Target, a helix-turn-helix domain-containing protein: MRYLTTAEVAERYRTAESTVRYWRQIKKGPRGIKVGKRVLYPEAELLRYERTLIDGQEEWGLAS

Starting antibody Fv (heavy chain H: and light chain L:, each numbered sequentially; target residues carry no prefix): VH: QVQLQESGPGLVKPSETLSLTCSVSGGSISGYDWTWIRQPPGKGLEWVGYIDPDGIPTYNPSLKSRITISVAPSKNHFSLELTSMTAADTAVYYCARDLPFDPGTFHYWGQGTLVTVSS VL: DIVMTQSPVSLPVTPGEPASISCNSSQSLRYSKTLNDLDWYLQKPGQSPKLMIYLASYRFFGVPDRFSGSGSGTDFTLKISRVEAEDVGVYYCMQHLQPPLTFGPGTRVDIK

Predicted structure:
Amino acid sequence: MRYLTTAEVAERYRTAESTVRYWRQIKKGPRGIKVGKRVLYPEAELLRYERTLIDGQEEWGLAS
Amino acid sequence: QVQLQESGPGLVKPSETLSLTCSVSGGSISGYDWTWIRQPPGKGLEWVGYIDPDGIPTYNPSLKSRITISVAPSKNHFSLELTSMTAADTAVYYCARDLPFDPGTFHYWGQGTLVTVSS
Amino acid sequence: DIVMTQSPVSLPVTPGEPASISCNSSQSLRYSKTLNDLDWYLQKPGQSPKLMIYLASYRFFGVPDRFSGSGSGTDFTLKISRVEAEDVGVYYCMQHLQPPLTFGPGTRVDIK
Repeated sequence: MRYLTTAEVAERYRTAESTVRYWRQIKKGPRGIKVGKRVLYPEAELLRYERTLIDGQEEWGLAS
Repeated sequence: QVQLQESGPGLVKPSETLSLTCSVSGGSISGYDWTWIRQPPGKGLEWVGYIDPDGIPTYNPSLKSRITISVAPSKNHFSLELTSMTAADTAVYYCARDLPFDPGTFHYWGQGTLVTVSS
Repeated sequence: DIVMTQSPVSLPVTPGEPASISCNSSQSLRYSKTLNDLDWYLQKPGQSPKLMIYLASYRFFGVPDRFSGSGSGTDFTLKISRVEAEDVGVYYCMQHLQPPLTFGPGTRVDIK
């Protein structure tokens, strides 16, 4: 399974690393796992998160 | 599920303005990028332009000031106006929704509507 | 403007055999070290285009795993490992690195 760093997630979603860290704080966005002092994101989790954005109204960029 | 449907006249006289509406069902128009793409008969695809979640459009420079793209959130529609139509503008016009996480990639498309410019 | 080219123009295929389509851009489509702003669409006869591959190599939801995308920079490939009758249509690559967004001229895939 491929894993992504916080920087790689930020690049994928064309946002700042601070935004990705903020998502972790408020429990939004893809879910990371803690490996020692680092947070890594499974690629499968990114795909799961992306599907939720396709299927409906999502927390980033949506109003309902 | 989200569905997109283009509507408007199938026939436009030369020099007149084309006005198309894309109706969005099964989802909200707010919070997404929305795109118009066209395809002349028997030819390839041409990007017309898009409108972002803040209502700010970006247009294909080849169509210059002839384009207006706008959104009507209360009706869940977005629209295209193209002025000074010529035979070169005859095409199937598609509306599309961009991927929320990768704008510029189009994952929902309307069925397309043929617009013919009469000579 | 980024000019997109595709080869071949027409690709007759035999069901069950592999197929490969090339796409080239006049400029690098690299957004980042690992990401390229290159997508693939299939337009089946009489239908709207459908998204197949995004960011050069990610299969869109519901796309069969016989489809794979690869490449980076200016050279990209779409592969079909075993062609099926339903795969017939025109395949377009498209760049979205910078406006104007531009499509390749298309590759027509037909059963021979």

All structures and changes in binding described here come from computational prediction, not from experiments.

## Design 1: H:Y108M

With H:Y108M, predicted affinity falls. H:Tyr108 in CDR-H3 only grazes Ile54, and methionine makes no stable contact. L:Thr34 gains hydrogen bonds to Glu11, but those from L:Tyr54 to Glu50 and L:Tyr58 to Glu43 disappear, so the cost may be indirect. The starting design remains the parent sequence.

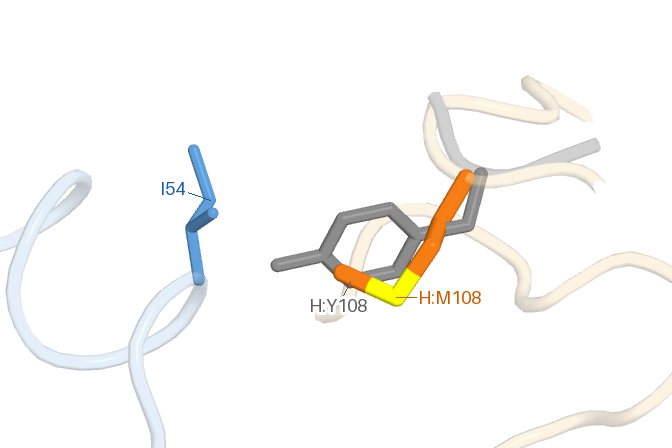
H:Y108M near Ile54, with the old side chain in gray, the new one in orange and the target in blue. In every panel, a dashed line is a polar contact in that particular model; the description keeps to bonds found in a majority of the models.

## Design 2: H:F101S

H:F101S makes predicted affinity fall sharply. In CDR-H3, H:Phe101 rests against Tyr13, Glu50, Leu53 and Ile54, a largely hydrophobic patch on the target's helices. Serine is probably too small and polar to cover it, and the variant cannot be placed reliably on the target.

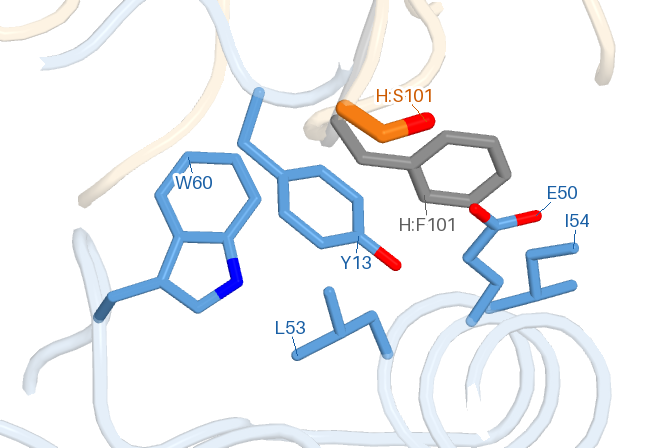
H:F101S overlaid on the parent pose, with Tyr13, Glu50, Leu53, Ile54 and Trp60.

## Design 3: L:F61L

Predicted affinity falls steeply with L:F61L. The CDR-L2 residue L:Phe61 lies against Arg51, and with leucine no dependable binding mode emerges. Leucine is also hydrophobic, which suggests that the flat ring matters, as aromatic faces pair well with arginine.

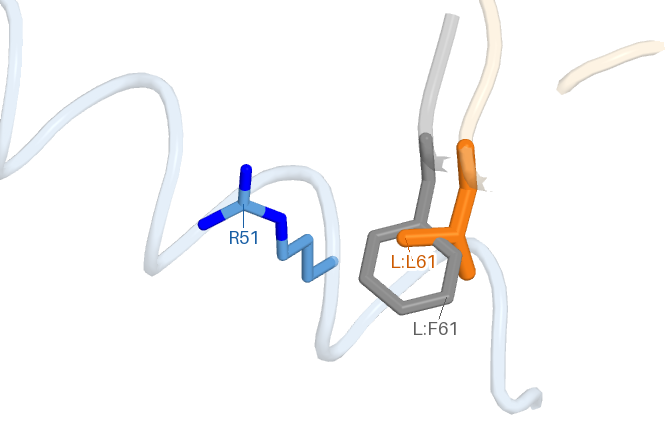
L:F61L beside Arg51.

## Design 4: H:G31W

H:G31W lowers predicted affinity. Neither glycine nor tryptophan holds a contact from this CDR-H1 position. Elsewhere, the H:Pro100 backbone gains a hydrogen bond to Trp60, while L:Tyr58 loses its bond to Glu43. Any effect of the added bulk appears indirect.

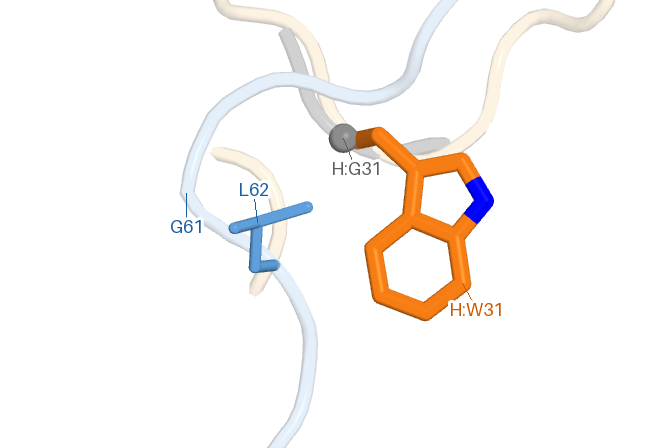
H:G31W with Gly61 and Leu62.

## Design 5: L:S57E

On introducing L:S57E, predicted affinity rises. The binder shifts on the target, but neither serine nor glutamate makes a persistent contact from this CDR-L2 position, so the contacts do not explain the gain. Attraction to nearby Arg2 is one possibility. This design becomes the parent sequence.

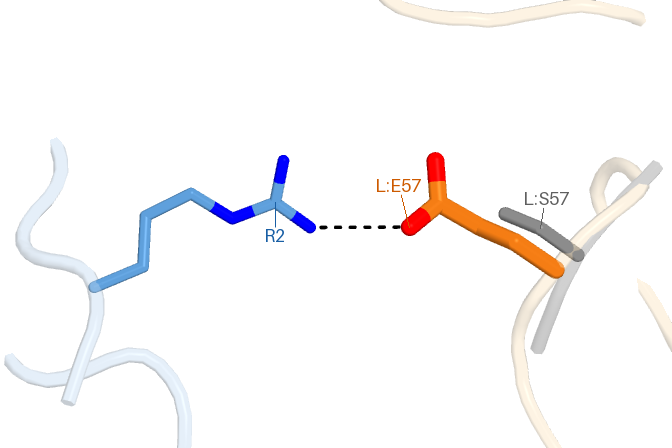
L:S57E near Arg2.

## Design 6: L:D37E

L:D37E brings a fall in predicted affinity. Both acids form a salt bridge from CDR-L1 to Arg14, a target loop residue. New contacts appear with Gly56, Gln57 and Trp60, without a net benefit. The longer glutamate may keep the bridge only by displacing the binder.

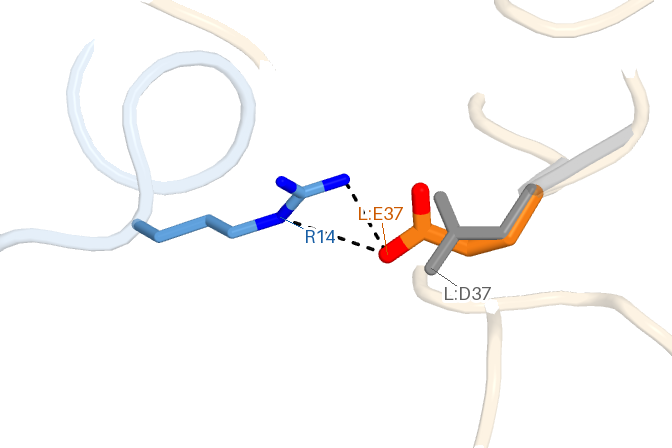
L:D37E at Arg14, with the parent binder overlaid on the new pose.

## Design 7: H:P100A/H:F101I/H:Y108K

For H:P100A/H:F101I/H:Y108K, predicted affinity falls a long way. In the parent sequence, H:Pro100 contacts Leu53, H:Phe101 covers the hydrophobic patch, and H:Tyr108 brushes Ile54 and Asp55. The variant has no reliable pose. Losing the phenylalanine ring is a plausible cause given design 2, but the mutations cannot be separated.

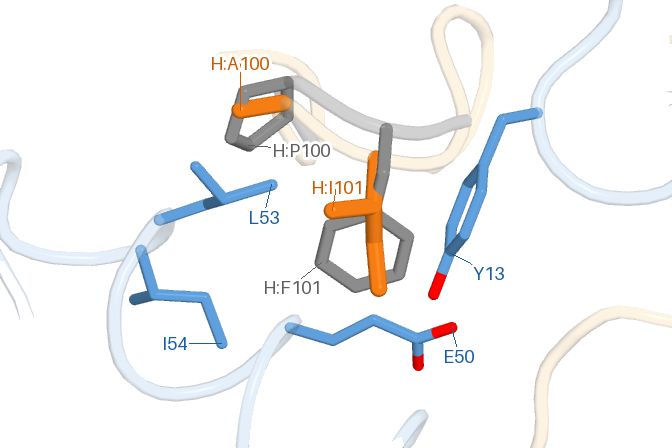
H:F101I and H:P100A overlaid on the parent pose, with Tyr13, Glu50, Leu53 and Ile54.

## Design 8: H:D33A

Predicted affinity falls markedly with H:D33A. H:Asp33 in CDR-H1 has no lasting contact with the target, yet the alanine variant's placement becomes uncertain. The contacts offer no explanation.

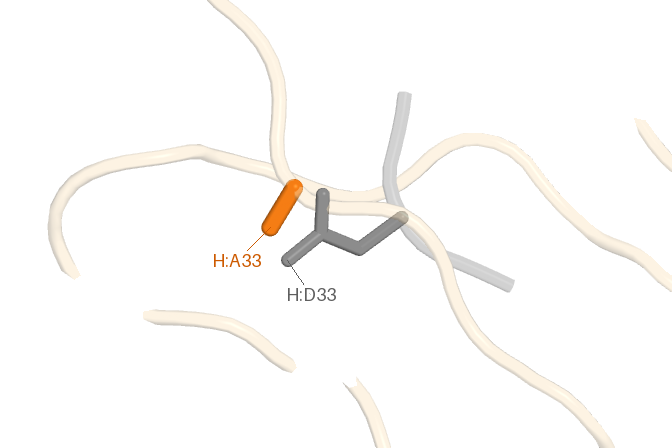
H:D33A, with no target residue close enough to show.

## Design 9: H:L99W/H:P100W/L:Y31W

H:L99W/H:P100W/L:Y31W causes a large fall in predicted affinity. The original side chains sit against Ile54, Leu53 and Arg14, respectively, and the variant finds no convincing pose. Tryptophans may overcrowd these occupied sites, though no single one can be blamed.

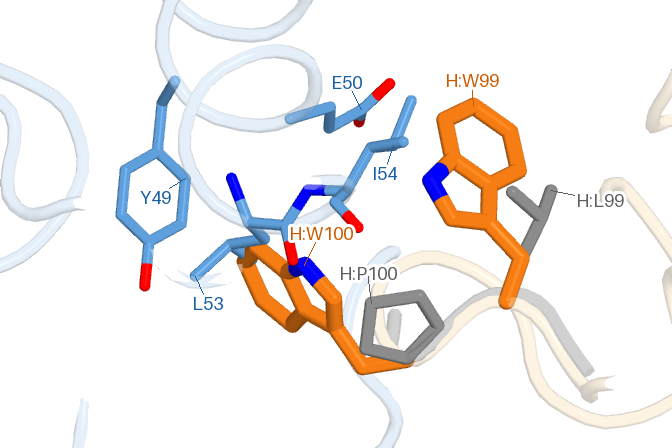
H:P100W and H:L99W overlaid on the parent pose, with Tyr49, Glu50, Leu53 and Ile54.

## Design 10: H:D33A/H:D102L/L:L101Y

With H:D33A/H:D102L/L:L101Y, predicted affinity rises. In CDR-H3, the salt bridge from H:Asp102 to Arg14 gives way to a glancing leucine contact. H:Ala33 and the CDR-L3 residue L:Tyr101, like the residues they replace, hold no target contact. The pose shifts, and L:Leu35 settles against Glu11.

Arg14 still pairs with L:Asp37, so a second acid may be unnecessary. The gain belongs to the combination, which includes a mutation that was harmful alone in design 8. All three mutations pass into the new parent sequence.

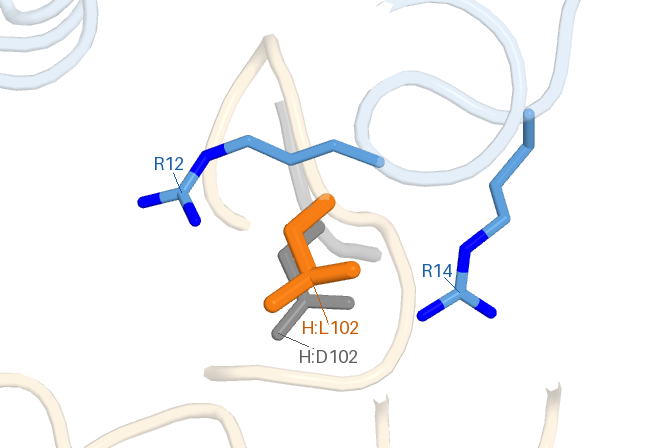
H:D102L with Arg12 and Arg14.

## Design 11: H:Y108Q/L:D37E/L:Y58F

Predicted affinity falls heavily for H:Y108Q/L:D37E/L:Y58F, and no trustworthy pose remains. In CDR-L2, L:Tyr58 lies against Arg12 and Glu43 and hydrogen-bonds to both; phenylalanine keeps the ring but lacks the hydroxyl. The design also lengthens the acid paired with Arg14, unfavorable in design 6, and removes a ring near Ile54. Any of these may contribute.

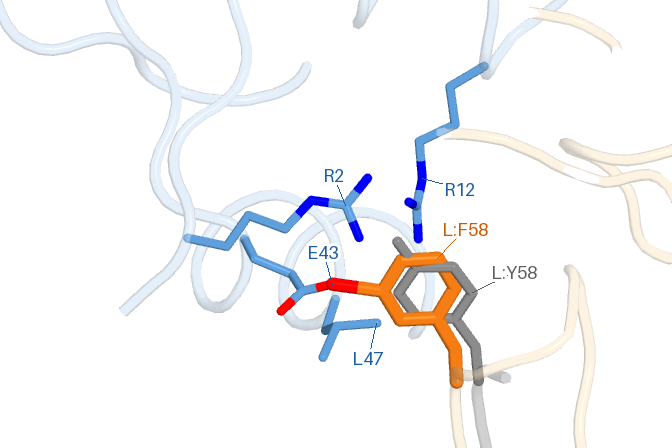
L:Y58F with Arg2, Arg12, Glu43 and Leu47.

## Design 12: H:F101Y/H:L102D/L:E57Q

H:F101Y/H:L102D/L:E57Q produces a steep fall in predicted affinity. H:Tyr101 keeps the phenylalanine's contacts and adds Trp60, while H:Asp102 restores a salt bridge to Arg14. In the parent sequence, L:Glu57 now bridges to Arg2 despite the like charge of nearby Glu43, and neutral glutamine loses that pairing.

CDR-L1 gains contacts with Glu11, but L:Tyr58 lets go of Arg12 and L:Tyr54 loses its hydrogen bond to Glu50. These light-chain losses may outweigh the gains, though the responsible mutation is unresolved.

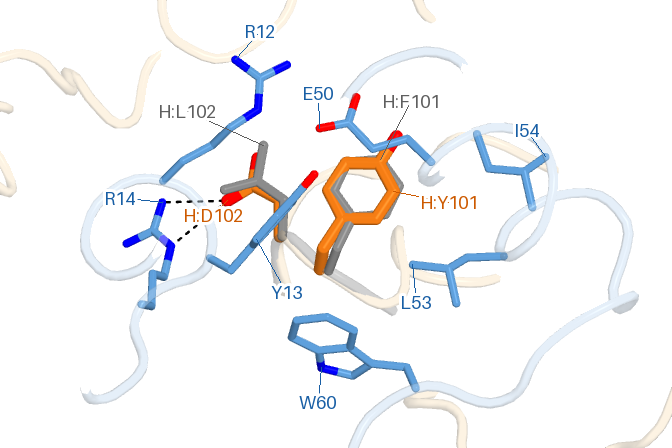
H:F101Y and H:L102D with Arg12, Tyr13, Arg14, Glu50, Leu53, Ile54 and Trp60.

## Design 13: H:R97P/L:D37E/L:Y58F

With H:R97P/L:D37E/L:Y58F, predicted affinity falls sharply. H:Arg97 only skims Ile54, but proline could distort the base of CDR-H3. As in design 11, the binder cannot be confidently positioned, which casts suspicion on the shared changes facing Arg14, Arg12 and Glu43 without isolating either.

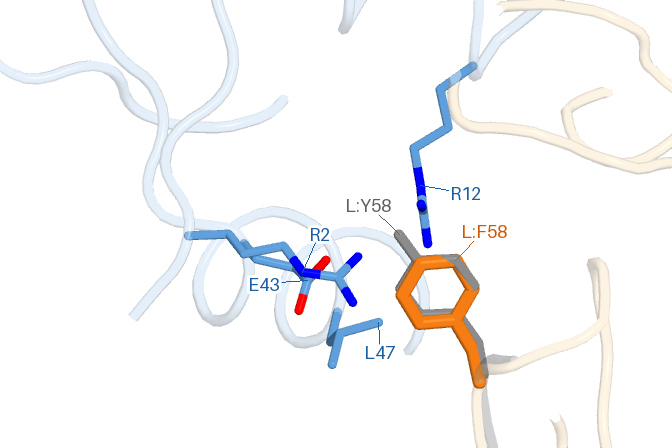
L:Y58F overlaid on the parent pose, with Arg2, Arg12, Glu43 and Leu47.

## Design 14: H:H107D

H:H107D leaves predicted affinity about level. The CDR-H3 histidine rests on Ile54, whereas aspartate hardly reaches it, and L:Phe61 loses contact with Glu50 and Ile54. These contacts seem dispensable here, but the parent sequence is kept.

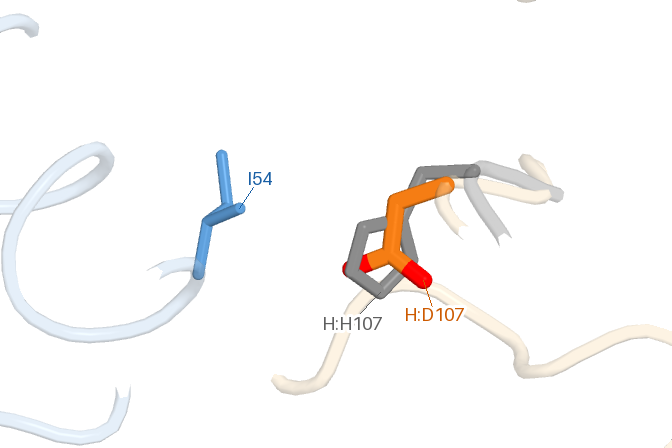
H:H107D beside Ile54.

## Design 15: H:I56T

Predicted affinity holds steady with H:I56T. This CDR-H2 position does not engage the target with either side chain, which probably explains why a more polar residue makes little difference. The mutation is not carried forward.

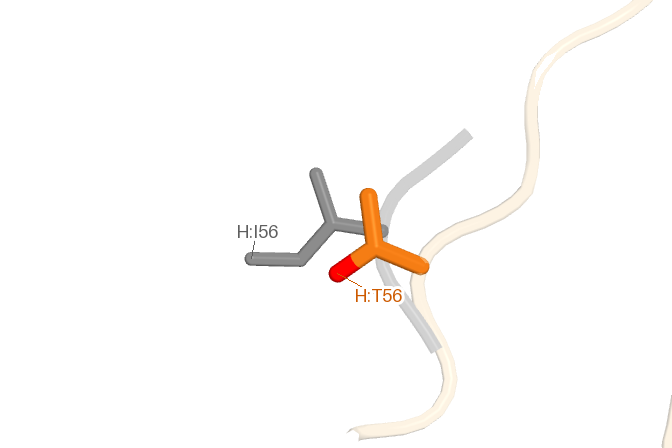
H:I56T, with no target residue within drawing range.

## Design 16: H:P100I

After H:P100I, predicted affinity is essentially unchanged. Isoleucine keeps proline's contact with Leu53 and, along with H:Phe101, reaches Trp60, while H:His107 loses Ile54. Either moderately sized nonpolar residue appears to suit this site. The parent sequence retains proline.

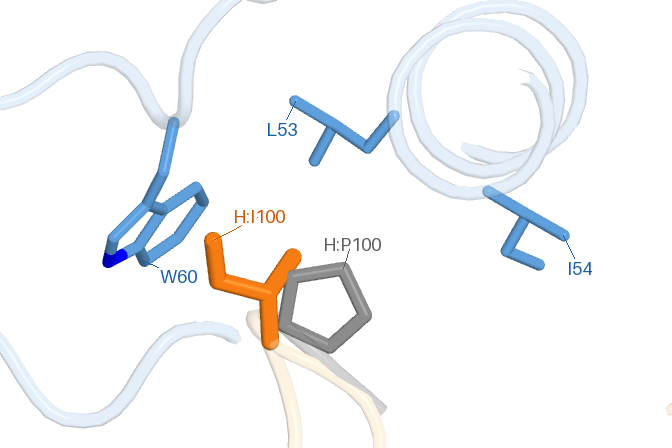
H:P100I with Leu53, Ile54 and Trp60.

## Design 17: L:L55V

L:L55V makes predicted affinity fall. L:Leu55 in CDR-L2 lightly touches Arg12 and Arg14, and the shorter valine reaches only Arg14. Leucine may better fill the space beside the arginines' aliphatic stems, although such faint contacts make this tentative.

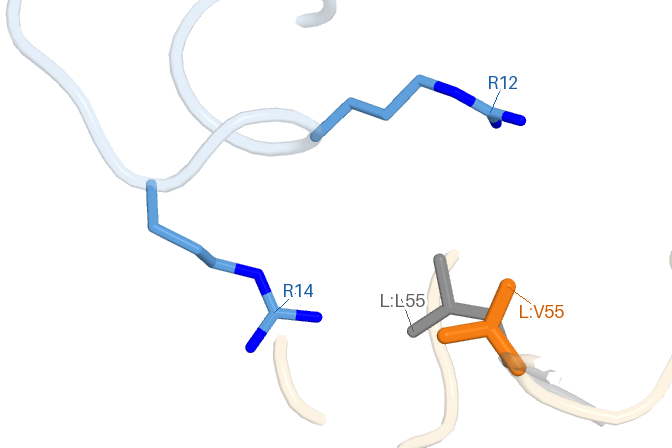
L:L55V with Arg12 and Arg14.

## Design 18: H:F101Q/L:S32I/L:D37E

For H:F101Q/L:S32I/L:D37E, predicted affinity falls substantially, with no well-defined pose. Polar glutamine replaces the ring on the hydrophobic patch, isoleucine replaces a CDR-L1 serine that brushes Glu11, and the partner of Arg14 is lengthened again. The first and last changes echo designs 2 and 6, but their shares are unknown.

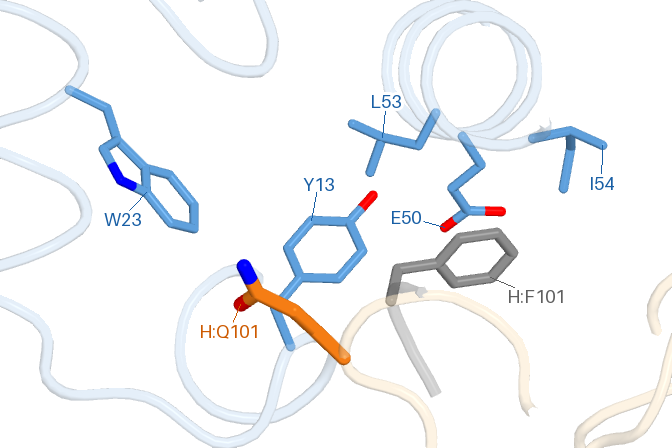
H:F101Q overlaid on the parent pose, with Tyr13, Trp23, Glu50, Leu53 and Ile54.

## Final sequence and target preferences

Design 10 is the best overall, carrying H:D33A/H:D102L/L:S57E/L:L101Y. Its predicted affinity is far above that of the start, and its modelled interface is moderately confident.

Final sequence: VH: QVQLQESGPGLVKPSETLSLTCSVSGGSISGYAWTWIRQPPGKGLEWVGYIDPDGIPTYNPSLKSRITISVAPSKNHFSLELTSMTAADTAVYYCARDLPFLPGTFHYWGQGTLVTVSS VL: DIVMTQSPVSLPVTPGEPASISCNSSQSLRYSKTLNDLDWYLQKPGQSPKLMIYLAEYRFFGVPDRFSGSGSGTDFTLKISRVEAEDVGVYYCMQHLQPPYTFGPGTRVDIK

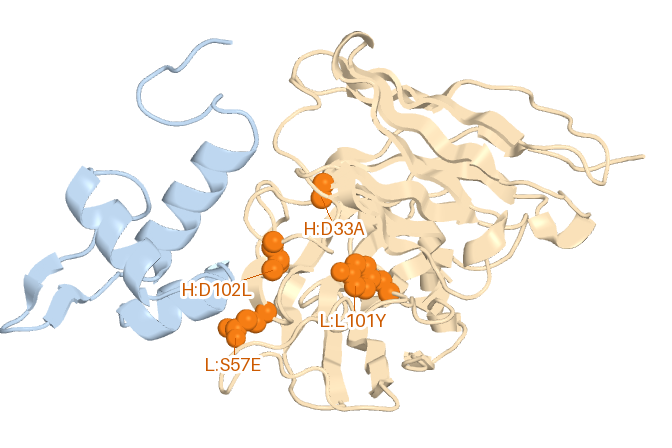
The final complex, with the target in pale blue, the binder in pale orange and the mutated side chains as orange spheres.

The predictions favor nonpolar cover for the target's helical patch. H:Phe101 spans Tyr13, Glu50, Leu53 and Ile54, flanked by H:Leu99 and L:Phe60 on Ile54 and by proline or isoleucine at H:100 on Leu53. L:Phe61 covers Leu47, Glu50, Arg51 and Ile54, and leucine is a poor substitute for it.

Around the charged residues, they favor precisely placed polar groups: the short L:Asp37 for Arg14, L:Glu57 for Arg2, L:Tyr58 for Arg12 and Glu43, and the framework residue L:Tyr54 for Glu50. L:Tyr31, L:Leu35 and L:Leu55 supply packing along Glu11, Arg12 and Arg14. A second acid for Arg14 at H:102 is not required in the final combination, and H:56 and H:107 tolerate the polar replacements tried.

The predictions argue against a small polar residue at H:101, a longer acid at L:37, valine at L:55, methionine at H:108 and tryptophan at H:31. From combined mutations only, they also caution against crowding the interface with tryptophans or removing the L:Tyr58 hydroxyl. Extra contacts alone do not ensure higher predicted affinity, and H:Ala33 is favored only together with H:Leu102 and L:Tyr101.